Mutating an antibody Fv against replication factor A protein 3

The target was replication factor A protein 3 from Lipomycetaceae, possibly a single domain of it: MNADGICPRVNAQYLKPYTESVVRLIGRVTQVNGDTAILDAAGSVTVHSTRDLVFTEGQIFEITGRVNADLSVKALDGINHGSDGNMDNVNKMVELVQRHKAFYYNI

The starting design was this antibody Fv: VH: EVQLVESGGGVVQPGRSLRLSCAASGFTDDDNGMHWVRQAPGKGPEWVAVILWLIGFTHSADSVKGRFTISRDNSFNTLYLQMNSLGPEDTAVYYCAREYDYEDPYSTWIYLAFWGQGTLVTVSS VL: QSVLTQPPSVSGAPGQRVTISCTGSSSLNLSDVDVHWYQQLPGRAPKLLIFDNNKRPSGVPDRFSGSKSGTSASLAITGLQTEDEAYYYCQSFDNSLTALVFGGGTKVTVL

Predicted structure:
Amino acid sequence: MNADGICPRVNAQYLKPYTESVVRLIGRVTQVNGDTAILDAAGSVTVHSTRDLVFTEGQIFEITGRVNADLSVKALDGINHGSDGNMDNVNKMVELVQRHKAFYYNI
Amino acid sequence: EVQLVESGGGVVQPGRSLRLSCAASGFTDDDNGMHWVRQAPGKGPEWVAVILWLIGFTHSADSVKGRFTISRDNSFNTLYLQMNSLGPEDTAVYYCAREYDYEDPYSTWIYLAFWGQGTLVTVSS
Amino acid sequence: QSVLTQPPSVSGAPGQRVTISCTGSSSLNLSDVDVHWYQQLPGRAPKLLIFDNNKRPSGVPDRFSGSKSGTSASLAITGLQTEDEAYYYCQSFDNSLTALVFGGGTKVTVL
């Protein structure tokens, strides 16, 4: 969350403006390496998990996390949405809200 | 070819209502925002409202908030503006307008690439 | 009371360069936002001329150019032609109003 309590939805294309901010990242896990995973969210995003968050390859996760300077995301929380979602539709919706963030998030 | 055709304008008395329509066609991608913009005689344009086609998000200018409602039909081919409690200050040409694809993925500053020819609303006693 | 301020008119002879300024208000610092420009020929709808401060849509001649410096944006027309006689509007987004905002317009007269 930023200082206004807003947690914007992002993907790989929209991470850079949110460094050091908390965002909501939605992506499909493509690789799991111990406490890290790579999510596909219109590009690859490295996510560092907490002890309580277990990634499963092929699953769509919604990650609430802080964006690091290297554009990795430190997960604070996560929701597993299963494998059946349509990431093309998710990425279109993220693009729409990000391109209209001044209206949608008032930022 | 992109076409935006407004209709429903006319002369009405103060306090009355009108609904404007905008028939939109020629788009290959319908996830960009649609807007109403009005222009009073001799004045610059004034933004009125936006709708995001895919998610139904709407927002309106303070000058019309509570009186005007932007909406769409389920086919996503027709944009509406319901205008209630009209006054003389609402006299204007009303345009529907559409955004274009943005080149910079980090830019959120919105511009209107396509405009209809407008429909005139005159509020007069 | 436009959030964006433009001169009411500018004029020039054919072939000359004219410029149109656009400045913000206390609530809208143009250094923080992008500025877009529209041409409106008599009796016609506005037409997008410049977007994102300085980019031209396909079909707009390169004698039209935009720039932004500090808190002021500018549209320049070089090689002024009689068909350039029109109203020109700047447009941006005002976060305090949560709205697109337009300037009051500048009439370009070709002498």

Antibody residues are marked HC (heavy chain) or LC (light chain) and numbered sequentially along each chain. Unmarked residues belong to the target. All structures, and all judgments of whether binding rose, fell or held, were computed rather than measured.

The site was mainly a helical stretch near the target's C-terminus, with nearby loop residues such as Y14 and N106. Target F103 was surrounded by HC W47, V50, F57, H59 and I110 and by LC F93, T98 and L100. CDR-H2 also covered M93, L96 and Y104, while CDR-H3 lay along R99, H100 and K101.

Trial 1. The mutation HC I110V shortened a CDR-H3 side chain that touched target H100 and F103. Modeling suggested that the binder retained its affinity. Valine still reached F103 but no longer H100, so the contact lost with one methyl group apparently mattered little. The starting sequence remained the working design.

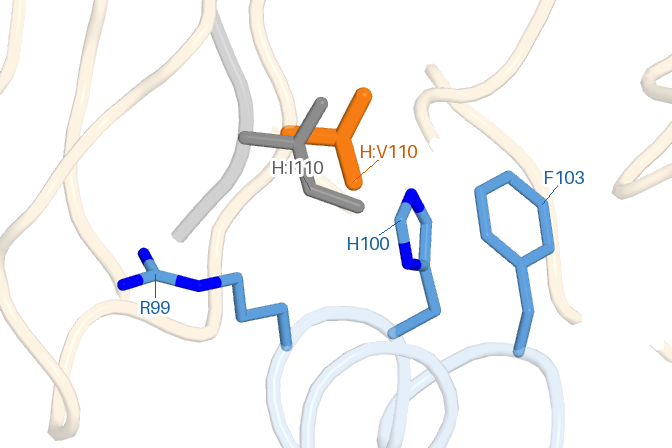
HC I110V beside target R99, H100 and F103, with the old side chain gray, the new one orange and target residues blue. Here and below, any dashes link polar atoms that lie close in one sampled model; the text goes by what most predictions agree on, which may be fewer bonds.

Trial 2. HC V50R replaced a small CDR-H2 residue lying against target F103. It left the Fv a weaker binder by prediction and was discarded. The antibody adopted a different pose, with the arginine hydrogen-bonded to H81. A long, charged side chain probably could not fit in the hydrophobic enclosure around F103.

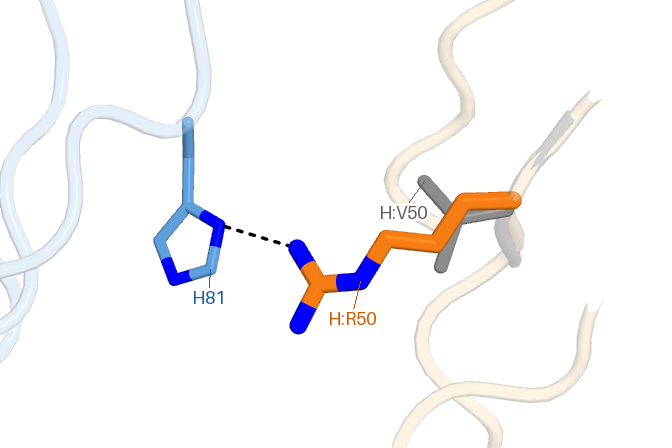
HC V50R and target H81, with the old binder laid onto the new pose.

Trial 3. HC F57Y in CDR-H2 was paired with HC Y102H in CDR-H3. The phenylalanine had rested on target F103 and Y104, and the tyrosine had lain against R99 with a backbone hydrogen bond to it. So mutated, the Fv was expected to bind more strongly, and it became the working design. HC Y57 kept both aromatic contacts and added a hydrogen bond to the F103 backbone, while HC H102 kept only the bond to R99. Among other shifts, the bond to N106 passed from LC T98 to LC N95. The added hydroxyl was a plausible source of the gain, although neither mutation was tested alone.

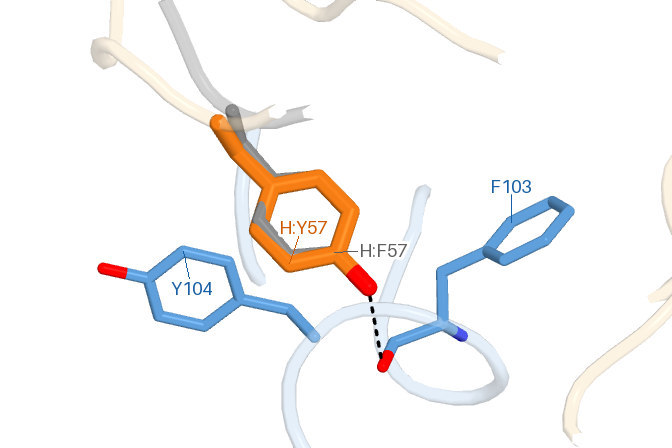
HC F57Y with target F103 and Y104.

Trial 4. HC L52I and HC L54Y altered two CDR-H2 leucines, which touched target H100 and L96, respectively. The predicted effect, judged against the working design, was an improvement, and both were carried forward. Isoleucine preserved the H100 contact, while tyrosine spread across K92, M93 and L96. Its broad ring may have covered the helix surface more fully, though the credit belonged to the pair.

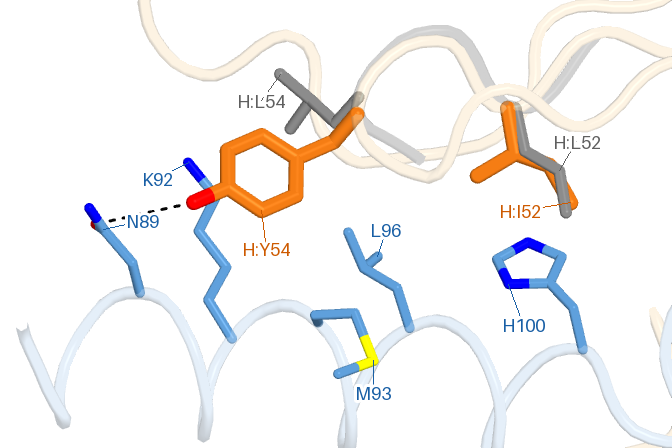
HC L54Y and HC L52I with target N89, K92, M93, L96 and H100.

Trial 5. HC Y111S removed a CDR-H3 ring that had no consistent contact with the target. In the models the binder gained affinity, and the serine joined the working design. It made no consistent contact either, and neighboring HC I110 lost touch with F103. The contacts did not explain the gain, which may have come from a change in how the loop sat.

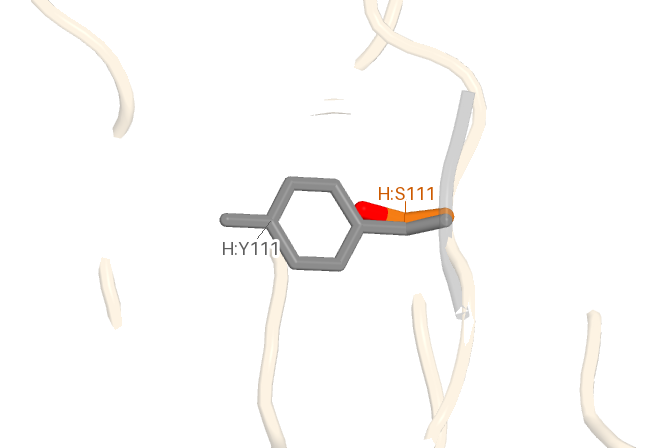
HC Y111S, with no target residue near enough to be drawn.

Trial 6. HC W53Y in CDR-H2 and LC N53D in CDR-L2 changed two residues that did not steadily engage the target. They left the Fv an about equally good binder in the calculations and were not retained. Neither replacement engaged the target, which probably explained the tolerance.

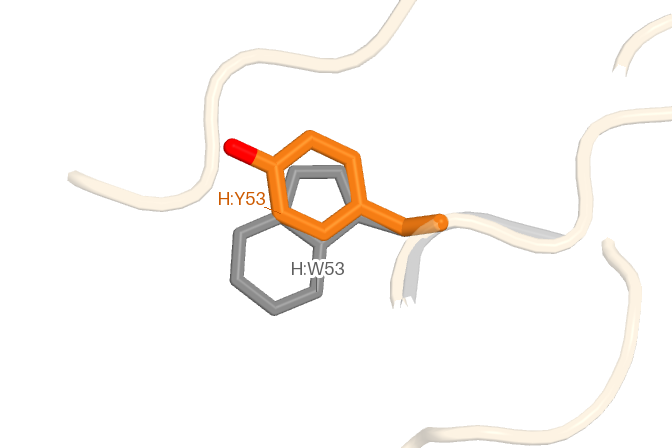
HC W53Y, with no target residue within drawing range.

Trial 7. LC N95W replaced the CDR-L3 asparagine that made a backbone hydrogen bond with target N106. This variant was predicted to bind far less strongly and was dropped. Tryptophan only grazed N106, and HC Y54 lost M93, although HC I110 regained F103. The bulky indole may have displaced the loop from its hydrogen-bonding position.

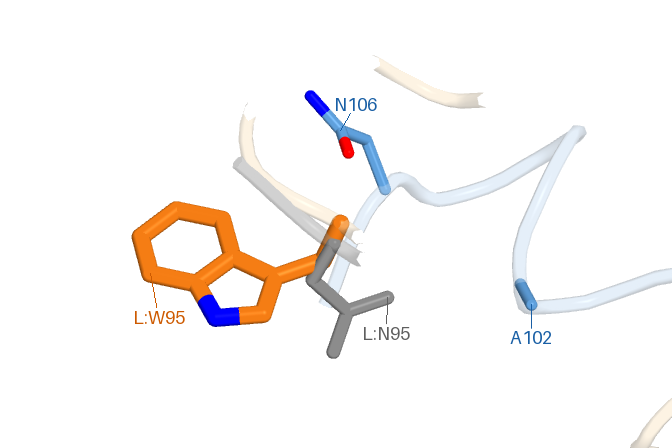
LC N95W with target A102 and N106.

Trial 8. HC G33K added a side chain at a CDR-H1 glycine that just brushed target H100. The computed effect on binding was a large reduction, so the glycine stayed. No reliable binding geometry emerged. There was probably too little room for lysine, whose positive charge may also have been unwelcome near R99.

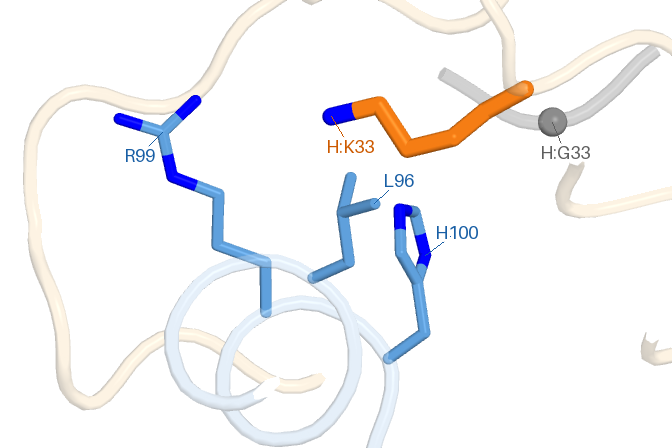
HC G33K with target L96, R99 and H100.

Trial 9. HC T108P changed a CDR-H3 residue resting against target R99 and K101, and LC D32L changed a CDR-L1 residue with no lasting contact. Modeling suggested that the binder lost affinity, and the pair was set aside. Proline touched K101 and I107, HC W109 also reached I107, and the leucine made no steady contact. The proline's missing contact with R99, or the accompanying loss of the LC N95 bond to N106, could have been responsible.

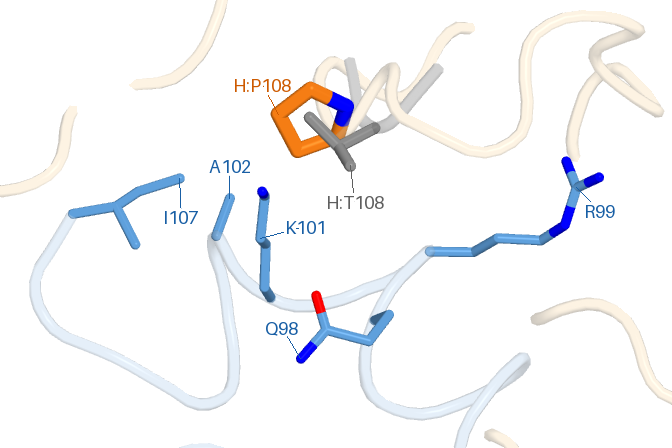
HC T108P with target Q98, R99, K101, A102 and I107.

Trial 10. HC G33K, at the glycine beside target H100, was combined with LC F93W, at a CDR-L3 ring contacting A102 and F103. Together they left the Fv a much weaker binder by prediction, and neither was kept. Again the complex could not be modeled with confidence. Since the lysine had done this alone, the trial revealed little about the tryptophan.

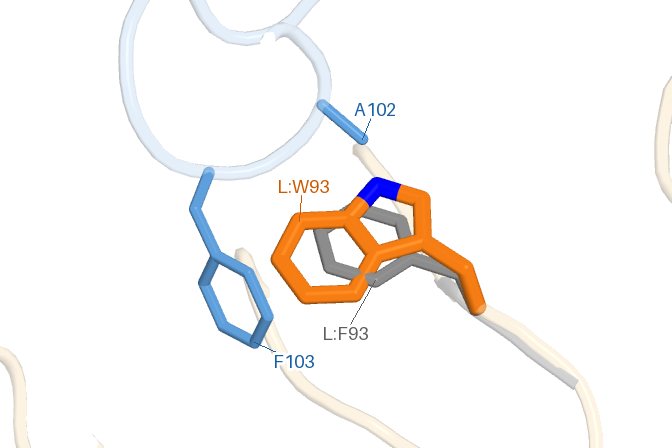
LC F93W with target A102 and F103, the variant laid onto the earlier design's pose.

Trial 11. HC E99I replaced the CDR-H3 glutamate that lay against target H100 and hydrogen-bonded to it. The mutant was expected to bind far less strongly and was rejected. Its placement on the target was uncertain. Isoleucine cannot hydrogen-bond through its side chain, so the histidine had probably lost an important polar partner.

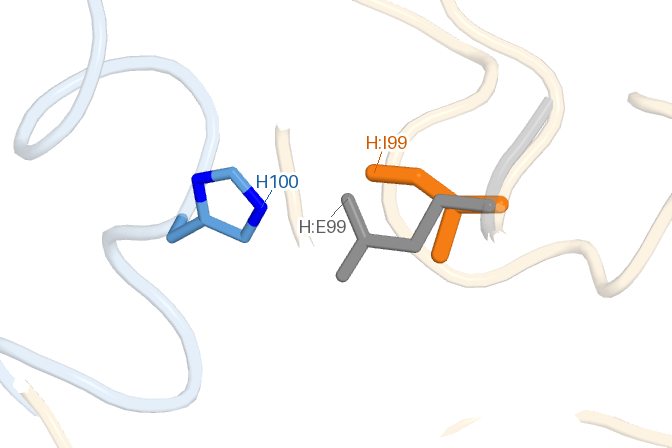
HC E99I with target H100, the variant laid onto the earlier design's pose.

Trial 12. HC Y54L was paired with LC N95L. In the working design, the tyrosine covered target K92, M93 and L96 and by now also hydrogen-bonded to N89, while the asparagine bonded to N106. The predicted effect was a reduction in binding, so both original residues stayed. HC L54 kept the three packing contacts, and LC L95 met A102 and I107, but both hydrogen bonds disappeared. Nonpolar contact apparently did not make up for them.

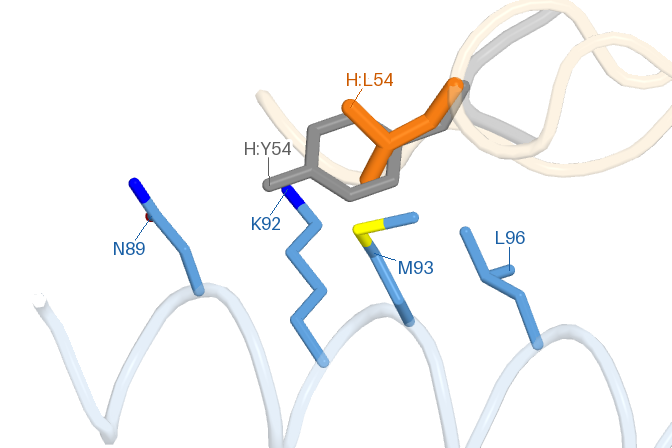
HC Y54L with target N89, K92, M93 and L96.

Trial 13. HC S107F enlarged a CDR-H3 residue in marginal contact with target R99. The models indicated that the binder lost affinity, and the serine was retained. Phenylalanine leaned on R99 and made a backbone hydrogen bond to K101, and HC D101 formed a salt bridge with R99. However, the bonds from HC Y57 to F103 and from HC D104 to R99 were lost, as was the HC Y54 contact with M93. Accommodating the ring seemingly cost more elsewhere than it gained locally.

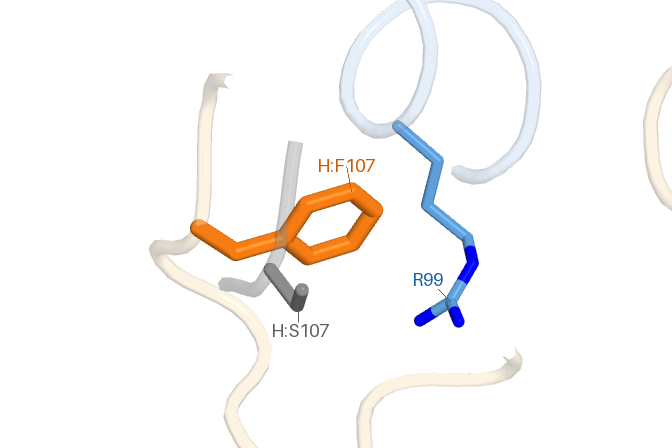
HC S107F with target R99.

Trial 14. HC Y57W changed the tyrosine that touched target F103 and Y104 and bonded to the F103 backbone. HC P105Y changed a CDR-H3 proline with a backbone hydrogen bond to Y14. The two left the Fv a far weaker binder in the calculations and were discarded. Both new rings contacted the same partners, but without the hydrogen bonds. HC I55 also lost L96 and V97, and HC D104 lost its bond to R99, although HC D101 gained a salt bridge there. The larger rings may have shifted both loops.

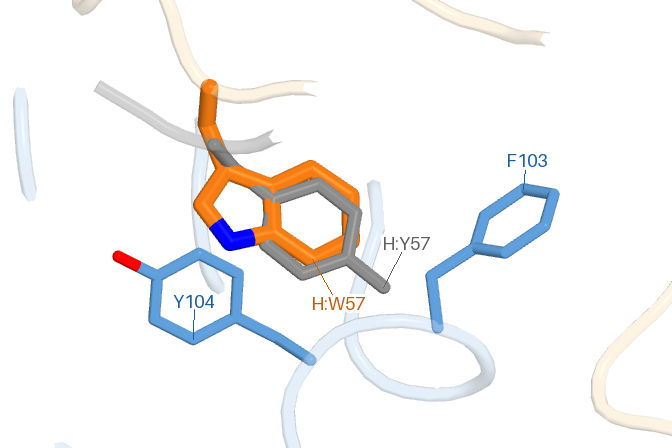
HC Y57W with target F103 and Y104.

Trial 15. HC Y57P again replaced the tyrosine at target F103 and Y104. It came with HC Y106M, at a CDR-H3 tyrosine that touched Y14 and hydrogen-bonded to the Q13 backbone. This Fv was predicted to bind much less strongly and was not adopted. Proline retained Y104, making a backbone hydrogen bond there, but lost F103, while methionine kept only Y14. HC H35 also lost F103, and HC Y54 lost N89 and K92. Proline may have distorted CDR-H2, though the two effects could not be separated.

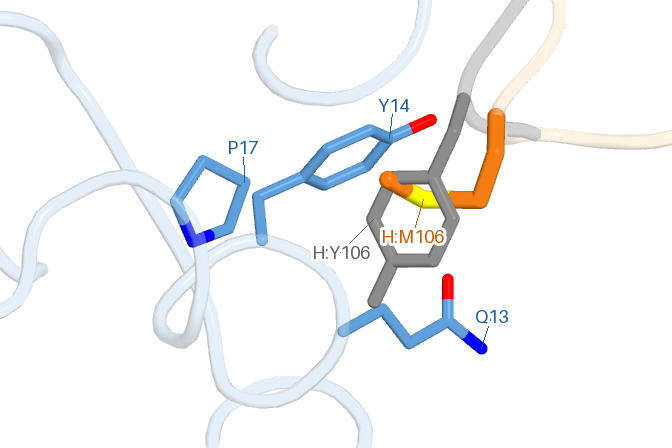
HC Y106M with target Q13, Y14 and P17.

Trial 16. HC Y54L and HC Y57F restored two starting residues, replacing the tyrosines that spanned target K92, M93, L96, F103 and Y104 and bonded to N89 and the F103 backbone. The computed effect was a large reduction in binding, and the working design stood. Leucine reached only L96, and phenylalanine kept its aromatic contacts without the hydrogen bond. The LC N95 bond to N106 also vanished. This supported the value of the two tyrosines jointly, without ranking them.

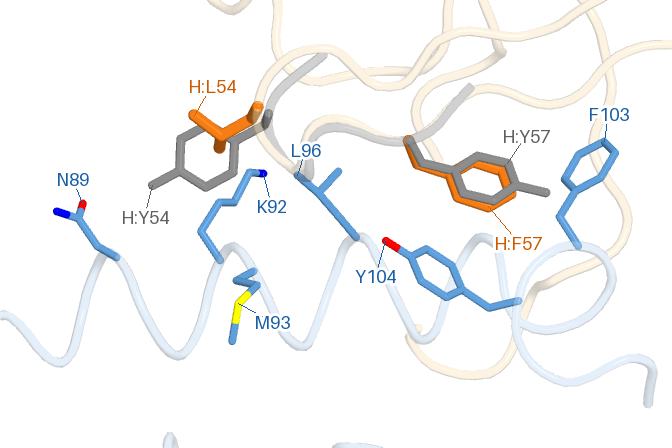
HC Y54L and HC Y57F with target N89, K92, M93, L96, F103 and Y104.

The best design overall came from trial 5 and carried HC L52I, L54Y, F57Y, Y102H and Y111S. It was predicted to bind far better than the starting design, with a confidently modeled interface.

Its sequence was: VH: EVQLVESGGGVVQPGRSLRLSCAASGFTDDDNGMHWVRQAPGKGPEWVAVIIWYIGYTHSADSVKGRFTISRDNSFNTLYLQMNSLGPEDTAVYYCAREYDHEDPYSTWISLAFWGQGTLVTVSS VL: QSVLTQPPSVSGAPGQRVTISCTGSSSLNLSDVDVHWYQQLPGRAPKLLIFDNNKRPSGVPDRFSGSKSGTSASLAITGLQTEDEAYYYCQSFDNSLTALVFGGGTKVTVL

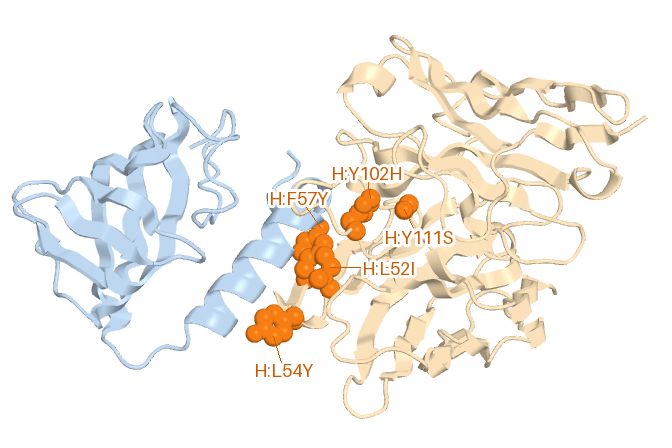
The final complex, with the target pale blue, the binder pale orange and side chains that differ from the start as orange spheres.

The predictions favored a binder that enclosed target F103 in hydrophobic and aromatic side chains, with a small nonpolar residue at HC 50. Along the helix they favored tyrosines at HC 54 and 57, whose rings covered the surface from K92 to Y104 while their hydroxyls could bond to N89 and the F103 backbone. Target H100 was best served by glutamate at HC 99, with glycine leaving room at HC 33. Toward the edges, the preferred design kept asparagine at LC 95 and the CDR-H3 hydrogen bonds to Q13, Y14 and R99. Serine was favored over tyrosine at HC 111 for reasons the contacts did not show. The changes to avoid were long, positively charged side chains at HC 33 or 50, bulky rings at HC 107 or LC 95, and mutations that traded an existing hydrogen bond for nonpolar contact.